Substitutions in an antibody Fv against the exodeoxyribonuclease 7 small subunit

The target is the exodeoxyribonuclease 7 small subunit from Porphyromonas: MATKNKTDNISKLSYDEALQEAEDILRRLENEKLPIDQVIAQSRRVASLIKHCKVKITEVSKEVDDILDDLQDDEDIRP

The starting Fv, with its heavy (HC) and light (LC) chains each numbered sequentially, is: VH: EVQLVESGGGLVQPGGSLRLSCAASGFTSNFQGMHWVRQAPGKGLEWVAGIFLSSGRTYYADSVKGRFTISADTSKNTAYLQMNSLRAEDTAVYYCAREGPGQIYSFEYWGQGTLVTVSS VL: DIQMTQSPSSLSASVGDRVTITCRASQFDETALSAWYQQKPGKAPKLLIYGASSLQSGVPSRFSGSGSGTDFTLTISSLQPEDFATYYCQQSSPSSSTFGQGTKVEIK

Modelled complex:
Amino acid sequence: MATKNKTDNISKLSYDEALQEAEDILRRLENEKLPIDQVIAQSRRVASLIKHCKVKITEVSKEVDDILDDLQDDEDIRP
Amino acid sequence: EVQLVESGGGLVQPGGSLRLSCAASGFTSNFQGMHWVRQAPGKGLEWVAGIFLSSGRTYYADSVKGRFTISADTSKNTAYLQMNSLRAEDTAVYYCAREGPGQIYSFEYWGQGTLVTVSS
Amino acid sequence: DIQMTQSPSSLSASVGDRVTITCRASQFDETALSAWYQQKPGKAPKLLIYGASSLQSGVPSRFSGSGSGTDFTLTISSLQPEDFATYYCQQSSPSSSTFGQGTKVEIK
Repeated sequence: MATKNKTDNISKLSYDEALQEAEDILRRLENEKLPIDQVIAQSRRVASLIKHCKVKITEVSKEVDDILDDLQDDEDIRP
Repeated sequence: EVQLVESGGGLVQPGGSLRLSCAASGFTSNFQGMHWVRQAPGKGLEWVAGIFLSSGRTYYADSVKGRFTISADTSKNTAYLQMNSLRAEDTAVYYCAREGPGQIYSFEYWGQGTLVTVSS
Repeated sequence: DIQMTQSPSSLSASVGDRVTITCRASQFDETALSAWYQQKPGKAPKLLIYGASSLQSGVPSRFSGSGSGTDFTLTISSLQPEDFATYYCQQSSPSSSTFGQGTKVEIK
């Protein structure tokens, strides 16, 4: 029986959830004295959350482009 | 001096509702998270829910999603756990806990706990 | 959710013994943080170790934490009478916090 492999818990977050978490972590990094190992670990998590946000934005941008292409007149679109 | 005091525990029938409160004092910032952790009699610790006071963002354990709601009123330094559709397996001592300064996701401060009993 | 498995579930030891408790996460999360707690009957848990290896203020230096990835260890270098308690590991991120099932340390 194959075990389902979760890549990380970030992949389950919506764009807004990931952005809000990144902002919360950044506020703590700016306003609290944290041990260096926590600073490193939390900075890496922020980078992963931002990457996830960028993936979500790219997906939305493609959907918007597809919608706009459907609405436009039959203009010359080259393959 | 930092203190957390839970209240609102009691006896409730299955399917019922209960609201827990956690009054916090002695904290100087709202950047830390507040959490609920429960412990069934004779069992281990189970994280239930968390809220980040600066953003109001909430998170839940799978076992309580859709039934429990964590919230906070920062003007009163109080966090809440609204528990709906209670089941026998929700019987536990409920602790509120708070992260300490410089301790992300680690719970430095704990209340005394409040007992919730779900029984017919 | 990540599951945390502690080993052993219980142990018997004598004062002065070196005690090692392990905790294993079901999957790797490079950004998650680990902590260790002590709990005595009728009391709230007490934070011992945060950030995998940082000793909490007021905790005796005989306690230490180590590990990375999926495997974490709490060590008590020389067990004292006040150390007989139940110990819990925790691995946390903002969206997921999980405790191990606990390890009871008893007098031999």

Nothing here is measured; every structure and every effect on binding is a prediction.

With the starting Fv as the reference, does LC Gly51Asp make the predicted association less stable? Yes, it becomes less stable. Gly51, in CDR-L2, only grazes target Gln38, and with Asp the binder has no reliable pose. An acidic side chain may crowd this spot or be repelled by nearby target Asp37.

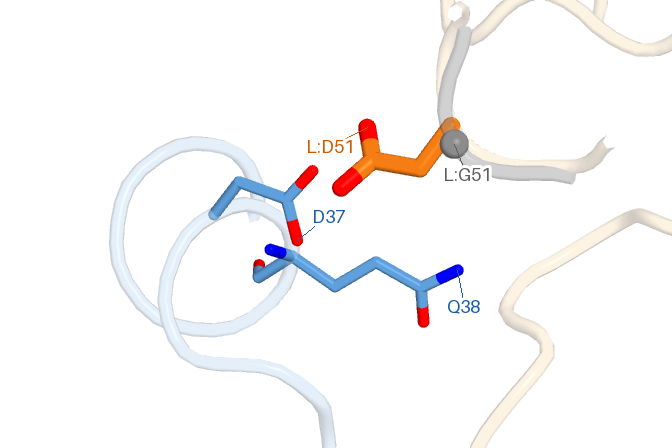
LC Gly51Asp laid onto the reference pose near target Asp37 and Gln38, with the old side chain gray, the new one orange and target residues blue. Only one of the repeated predictions is pictured each time, with dashes for its possible hydrogen bonds; the text follows the consensus of the predictions, so the two can differ.

If the HC Gln32Pro variant were made, would it be expected to lose grip on the target? Yes, its grip would loosen. Gln32, in CDR-H1, hydrogen-bonds to Glu32 in a target loop, whereas the variant cannot be placed with confidence. Proline cannot donate that bond and may also distort the CDR backbone.

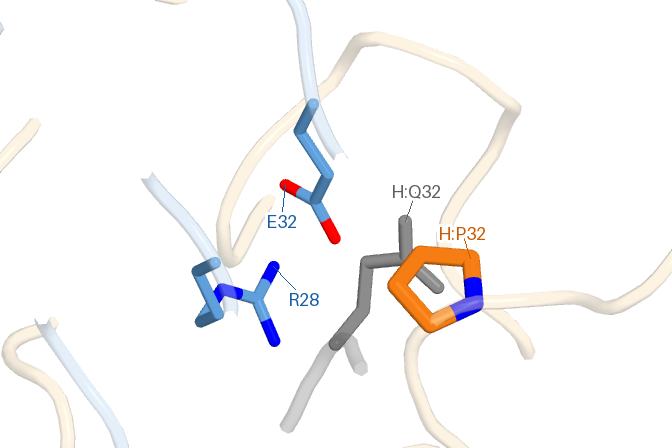
HC Gln32Pro with target Arg28 and Glu32.

Is LC Ser93Gly likely to strengthen binding? No, it is predicted to be neutral. Ser93, in CDR-L3, brushes target Asn9 and Arg45, and Gly makes no lasting contact. The pose shifts and HC Ser54 gains a hydrogen bond to target Arg27. The Ser93 hydroxyl appears dispensable, but removing it brings no advantage, so the reference stays.

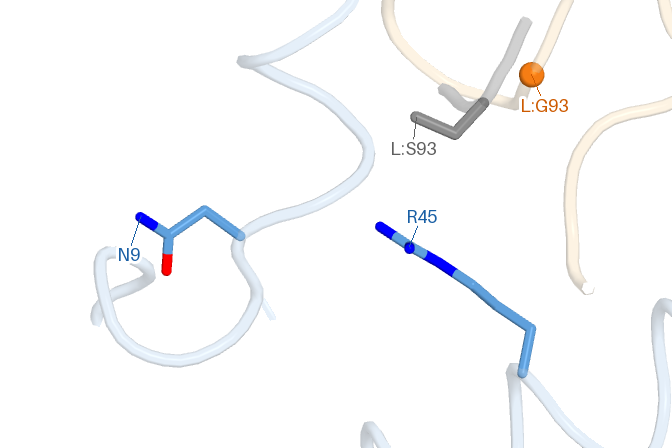
LC Ser93Gly with target Asn9 and Arg45.

Does LC Ser93Met make the modelled association less stable? Yes, it does. The light contact with target Asn9 and Arg45 gives way to an uncertain pose. Since Gly is tolerated here, the likely problem is fitting a long, nonpolar side chain into polar surroundings.

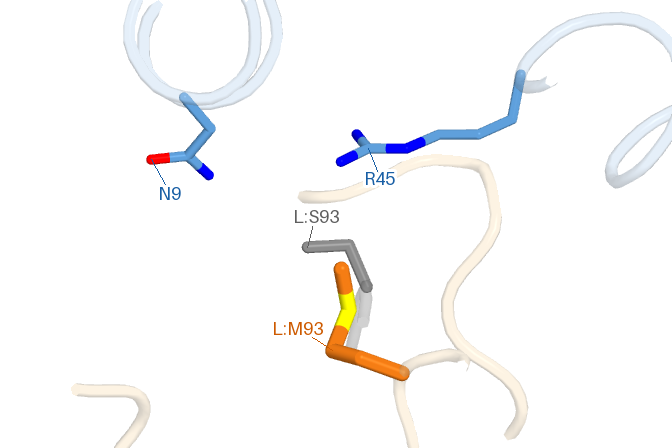
LC Ser93Met with target Asn9 and Arg45.

Would the LC Thr31Asn variant be expected to lose grip? Yes, its grip would loosen. Thr31, in CDR-L1, rests against Arg44 and Arg45 on a target helix and hydrogen-bonds to Arg45. With Asn, no dependable pose emerges. Asn can also form hydrogen bonds, so its longer side chain may simply fit poorly this close to the helix.

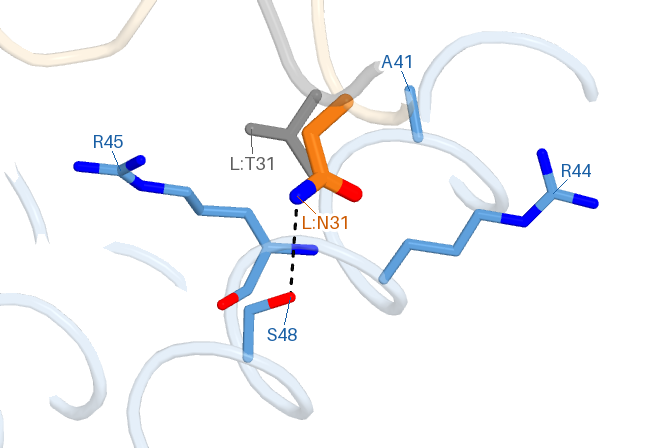
LC Thr31Asn with target Ala41, Arg44, Arg45 and Ser48.

Is LC Ser96Lys likely to strengthen binding? No, it is probably neutral. Ser96, in CDR-L3, has no persistent target contact to lose. The variant's pose is uncertain, so there is no telling whether Lys finds a partner, and Ser stays.

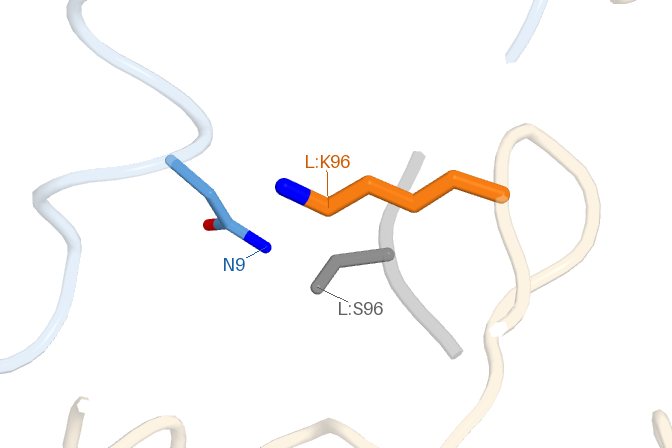
LC Ser96Lys with target Asn9.

Does LC Ser54Tyr make the predicted association less stable? No, stability is about the same. Ser54, in CDR-L2, makes no regular contact, while the larger Tyr reaches target Pro35. Aromatic rings often sit well against proline, but this peripheral contact seems to add little and is not carried forward.

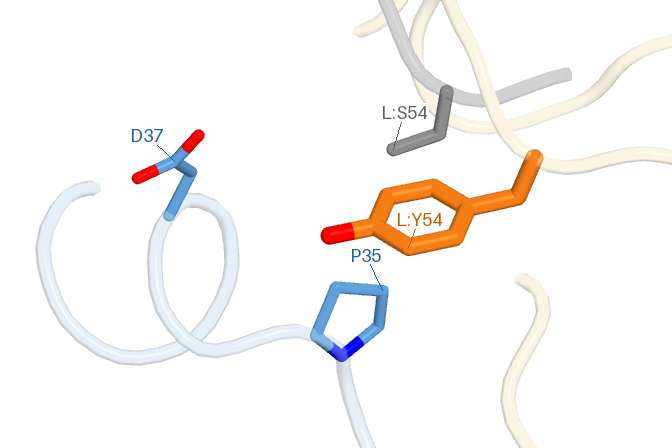
LC Ser54Tyr with target Pro35 and Asp37.

If the LC Ser53Asn variant were made, would it lose grip? No, its predicted grip stays the same. Ser53, also in CDR-L2, has no consistent hold on the target, which may explain why another small polar residue changes little. The variant's pose is too uncertain to say more, and the reference stands.

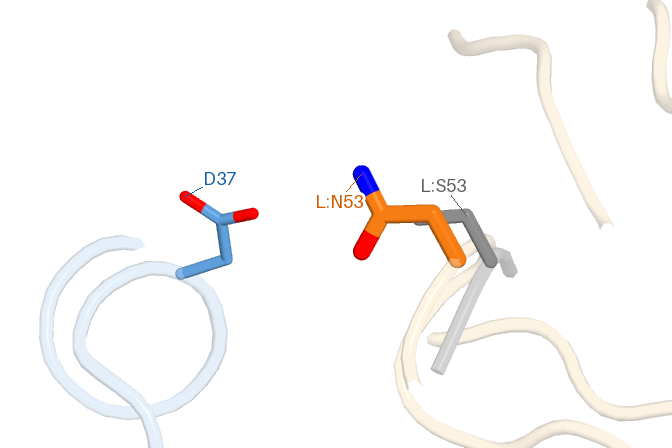
LC Ser53Asn with target Asp37.

Is HC Arg57Asn likely to strengthen binding? Yes, that is the prediction. Arg57, in CDR-H2, lies against target Gln20 and forms a salt bridge with target Asp24. Asn contacts both and replaces the salt bridge with a hydrogen bond. The HC Thr58 backbone also gains a hydrogen bond to target Gln20, and HC Tyr59 meets target Glu21. The shorter side chain may let this stretch settle closer to the helix, outweighing an exposed charge pair. This design becomes the reference.

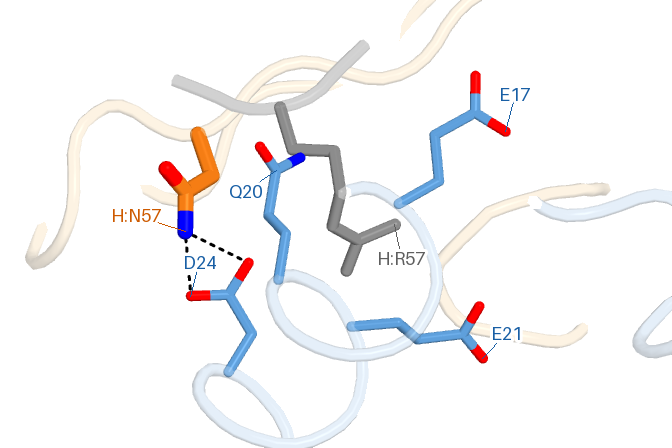
HC Arg57Asn with target Glu17, Gln20, Glu21 and Asp24.

Does LC Thr31Gly make the modelled association less stable? No, it becomes more stable. The Thr contacts with target Arg44 and Arg45 give way to a hydrogen bond between the Gly backbone and target Gln42. LC Ile2 and LC Asp29 now reach target Asn9, and LC Phe28 reaches target Lys6, although HC Tyr59 leaves target Glu21. Taken with the Asn result, this suggests that the position needs room or backbone freedom more than a polar side chain. Gly31 joins HC Asn57 in the reference.

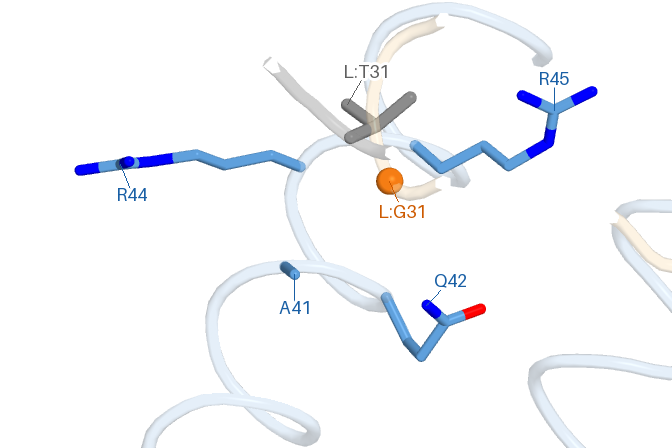
LC Thr31Gly with target Ala41, Gln42, Arg44 and Arg45.

Would the LC Leu33Tyr variant be expected to lose grip? No, its grip stays the same. Either side chain at this CDR-L1 position leans on target Gln38. Elsewhere, HC Asn57 gains a hydrogen bond to target Glu23, HC Tyr105 meets target Arg28, and HC Ile104 trades contact with target Leu34 for target Gln38. HC Phe31 loses target Glu32, and LC Glu30 loses target Arg44. The exchanges appear to cancel, and Leu stays.

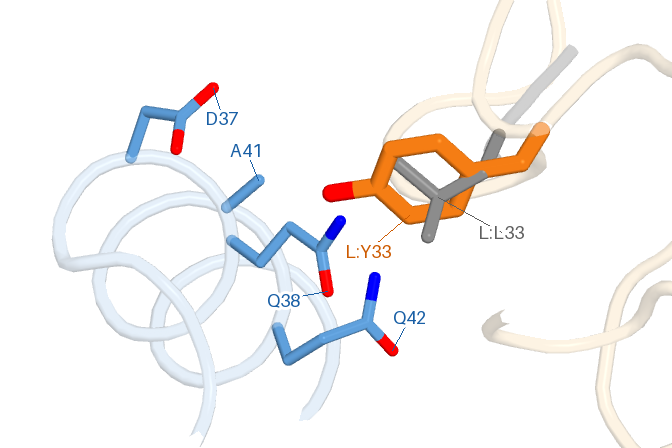
LC Leu33Tyr with target Asp37, Gln38, Ala41 and Gln42.

Is HC Tyr59Arg likely to strengthen binding? No, it probably weakens it. Tyr59, in CDR-H2, lies along target Gln20 and hydrogen-bonds to that residue's backbone and to target Asp24. Arg holds no stable contact despite the acidic residues nearby, and the HC Thr58 bond to target Gln20 disappears too. Gains by HC Phe31 at target Arg27, and by HC Gln32 and HC Gly102 at target Glu32, do not compensate. A rigid ring with a hydroxyl seems to suit this surface better than a flexible positive charge.

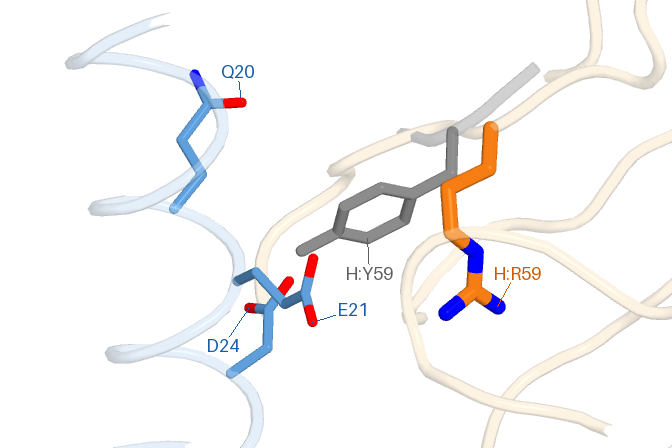
HC Tyr59Arg with target Gln20, Glu21 and Asp24.

Does LC Pro94Gln make the predicted association less stable? No, it becomes more stable. Pro94, in CDR-L3, sits against target Glu21 and Ile25. Gln keeps those contacts, extends to target Asp24 and hydrogen-bonds to target Arg28, which HC Tyr105 now contacts as well. HC Tyr59 loses its bond to the target Gln20 backbone, and LC Asp29 no longer nestles against target Asn9. Gln plausibly has the length to lie along the helix and still offer its amide to the arginine. This design becomes the reference.

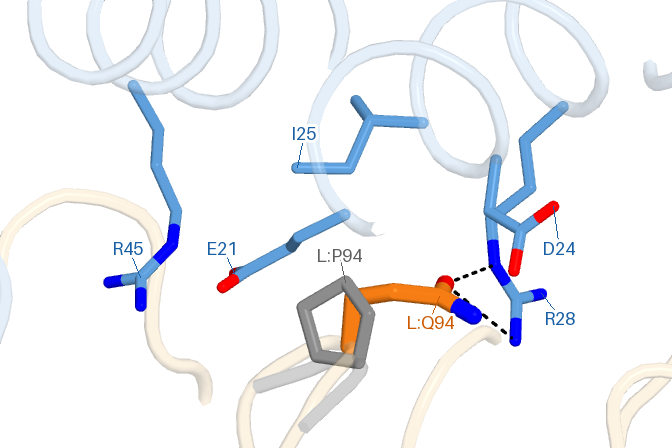
LC Pro94Gln with target Glu21, Asp24, Ile25, Arg28 and Arg45.

If the HC Ser54Lys variant were made, would it lose grip? No, its computed grip stays the same. At this CDR-H2 position, both Ser and Lys only skim target Arg27, so Lys can probably keep its charge in solvent. The LC Phe28 contact with target Lys6 is lost at little apparent cost. The reference keeps Ser.

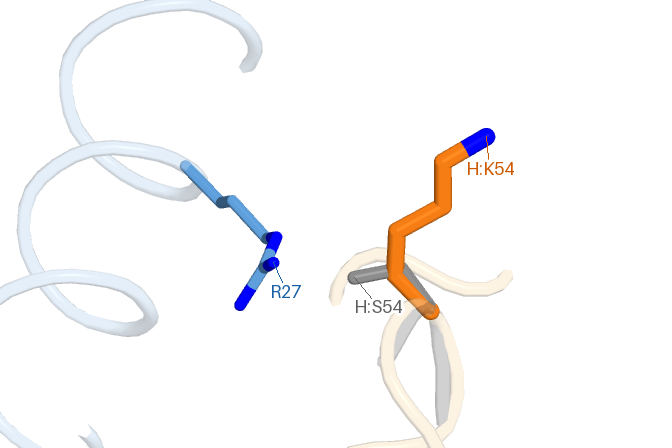
HC Ser54Lys with target Arg27.

Is HC Gly33Ser likely to strengthen binding? No, it is probably neutral. Gly33, in CDR-H1, has only marginal contact with target Arg28, and Ser adds a hydrogen bond to it. That arginine is already engaged by HC Glu99 and LC Gln94, so another partner may barely repay the cost of displacing water. Gly stays.

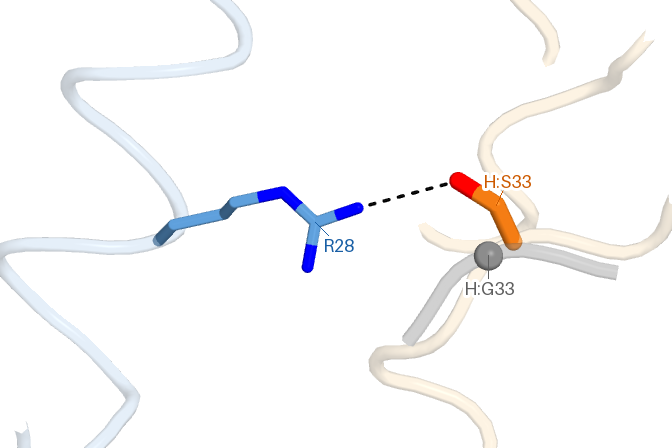
HC Gly33Ser with target Arg28.

Does LC Gln94Thr make the modelled association less stable? Yes, it becomes less stable. Thr retains the contact with target Glu21 but loses those with target Asp24 and Ile25, along with the hydrogen bond to target Arg28. HC Tyr105 also leaves that arginine and LC Phe28 leaves target Lys6, while LC Asp29 returns to target Asn9. Like Pro, Thr seems too short to do what Gln does here.

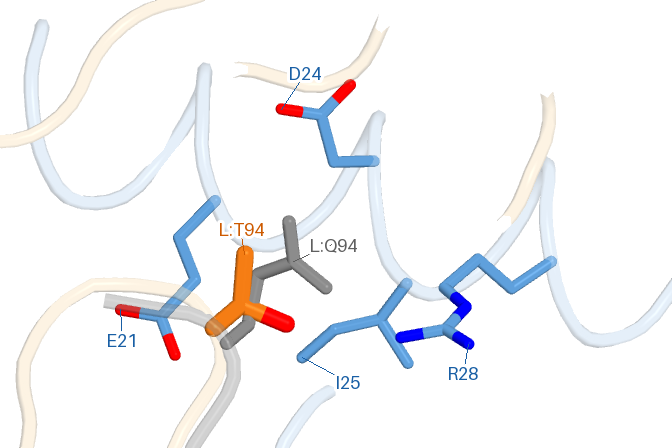
LC Gln94Thr with target Glu21, Asp24, Ile25 and Arg28.

Would the HC Gly33Leu variant be expected to lose grip? No, its grip stays the same. Leu, like Gly, scarcely meets target Arg28. HC Tyr105 loses its contact with that arginine, and LC Phe28 its contact with target Lys6, with no clear penalty. With Gly, Ser and Leu performing alike, the position appears tolerant, and the reference is unchanged.

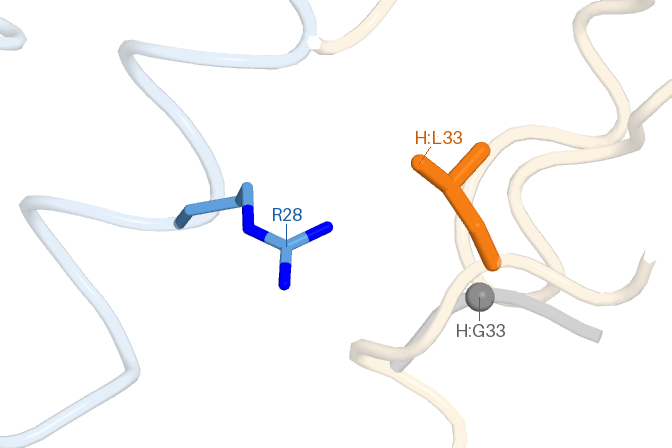
HC Gly33Leu with target Arg28.

Is LC Asp29Ala likely to strengthen binding? No, it is probably neutral. Asp29, in CDR-L1, hydrogen-bonds to target Asn9 and forms a salt bridge with target Arg45, whereas Ala merely brushes target Asp8. LC Phe28 again loses target Lys6. The contacts do not explain why these losses cost so little, and Asp is retained.

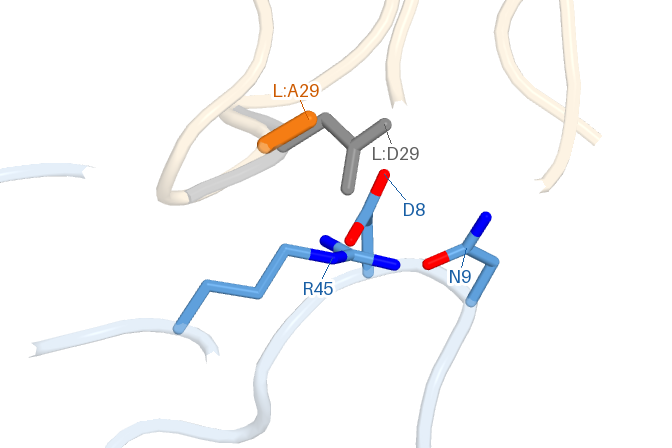
LC Asp29Ala with target Asp8, Asn9 and Arg45.

The best design carries HC Arg57Asn and LC Thr31Gly/Pro94Gln. It has a confidently modelled interface and is predicted to bind far better than the starting Fv. Its sequence is: VH: EVQLVESGGGLVQPGGSLRLSCAASGFTSNFQGMHWVRQAPGKGLEWVAGIFLSSGNTYYADSVKGRFTISADTSKNTAYLQMNSLRAEDTAVYYCAREGPGQIYSFEYWGQGTLVTVSS VL: DIQMTQSPSSLSASVGDRVTITCRASQFDEGALSAWYQQKPGKAPKLLIYGASSLQSGVPSRFSGSGSGTDFTLTISSLQPEDFATYYCQQSSQSSSTFGQGTKVEIK

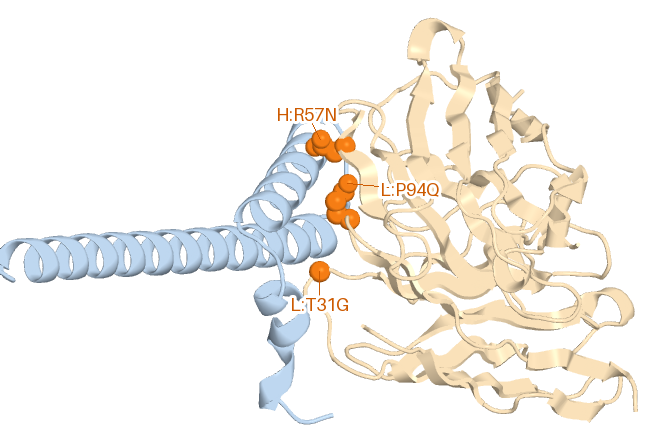
The final complex, with the target pale blue, the binder pale orange and the side chains that differ from the start as orange spheres.

The predictions favor a binder that fits closely along the target helix from Gln20 to Arg28, largely through neutral polar and aromatic side chains. Target Gln20 and Asp24 are best served by a short amide at HC 57 and Tyr at HC 59, supported by the HC Thr58 backbone and HC Ser55. A longer amide, Gln at LC 94, spans target Glu21 to Arg28. That arginine also pairs with HC Glu99 and is flanked by HC Phe52, Ile104 and Tyr105, while HC Phe31 covers the adjoining target loop, though none of these residues is varied here.

Along the target helix from Gln38 to Ser48, the predictions favor Gly at LC 31, whose backbone bonds to target Gln42, with LC Glu30 against target Arg44 and Arg45 and Leu or Tyr at LC 33 against target Gln38. They disfavor Arg at HC 57 or 59 despite the acidic surface opposite, Pro at HC 32, Asp at LC 51, Met at LC 93, Asn or Thr at LC 31, and Pro or Thr at LC 94. Extra contacts at HC 33 or LC 54 bring no predicted gain.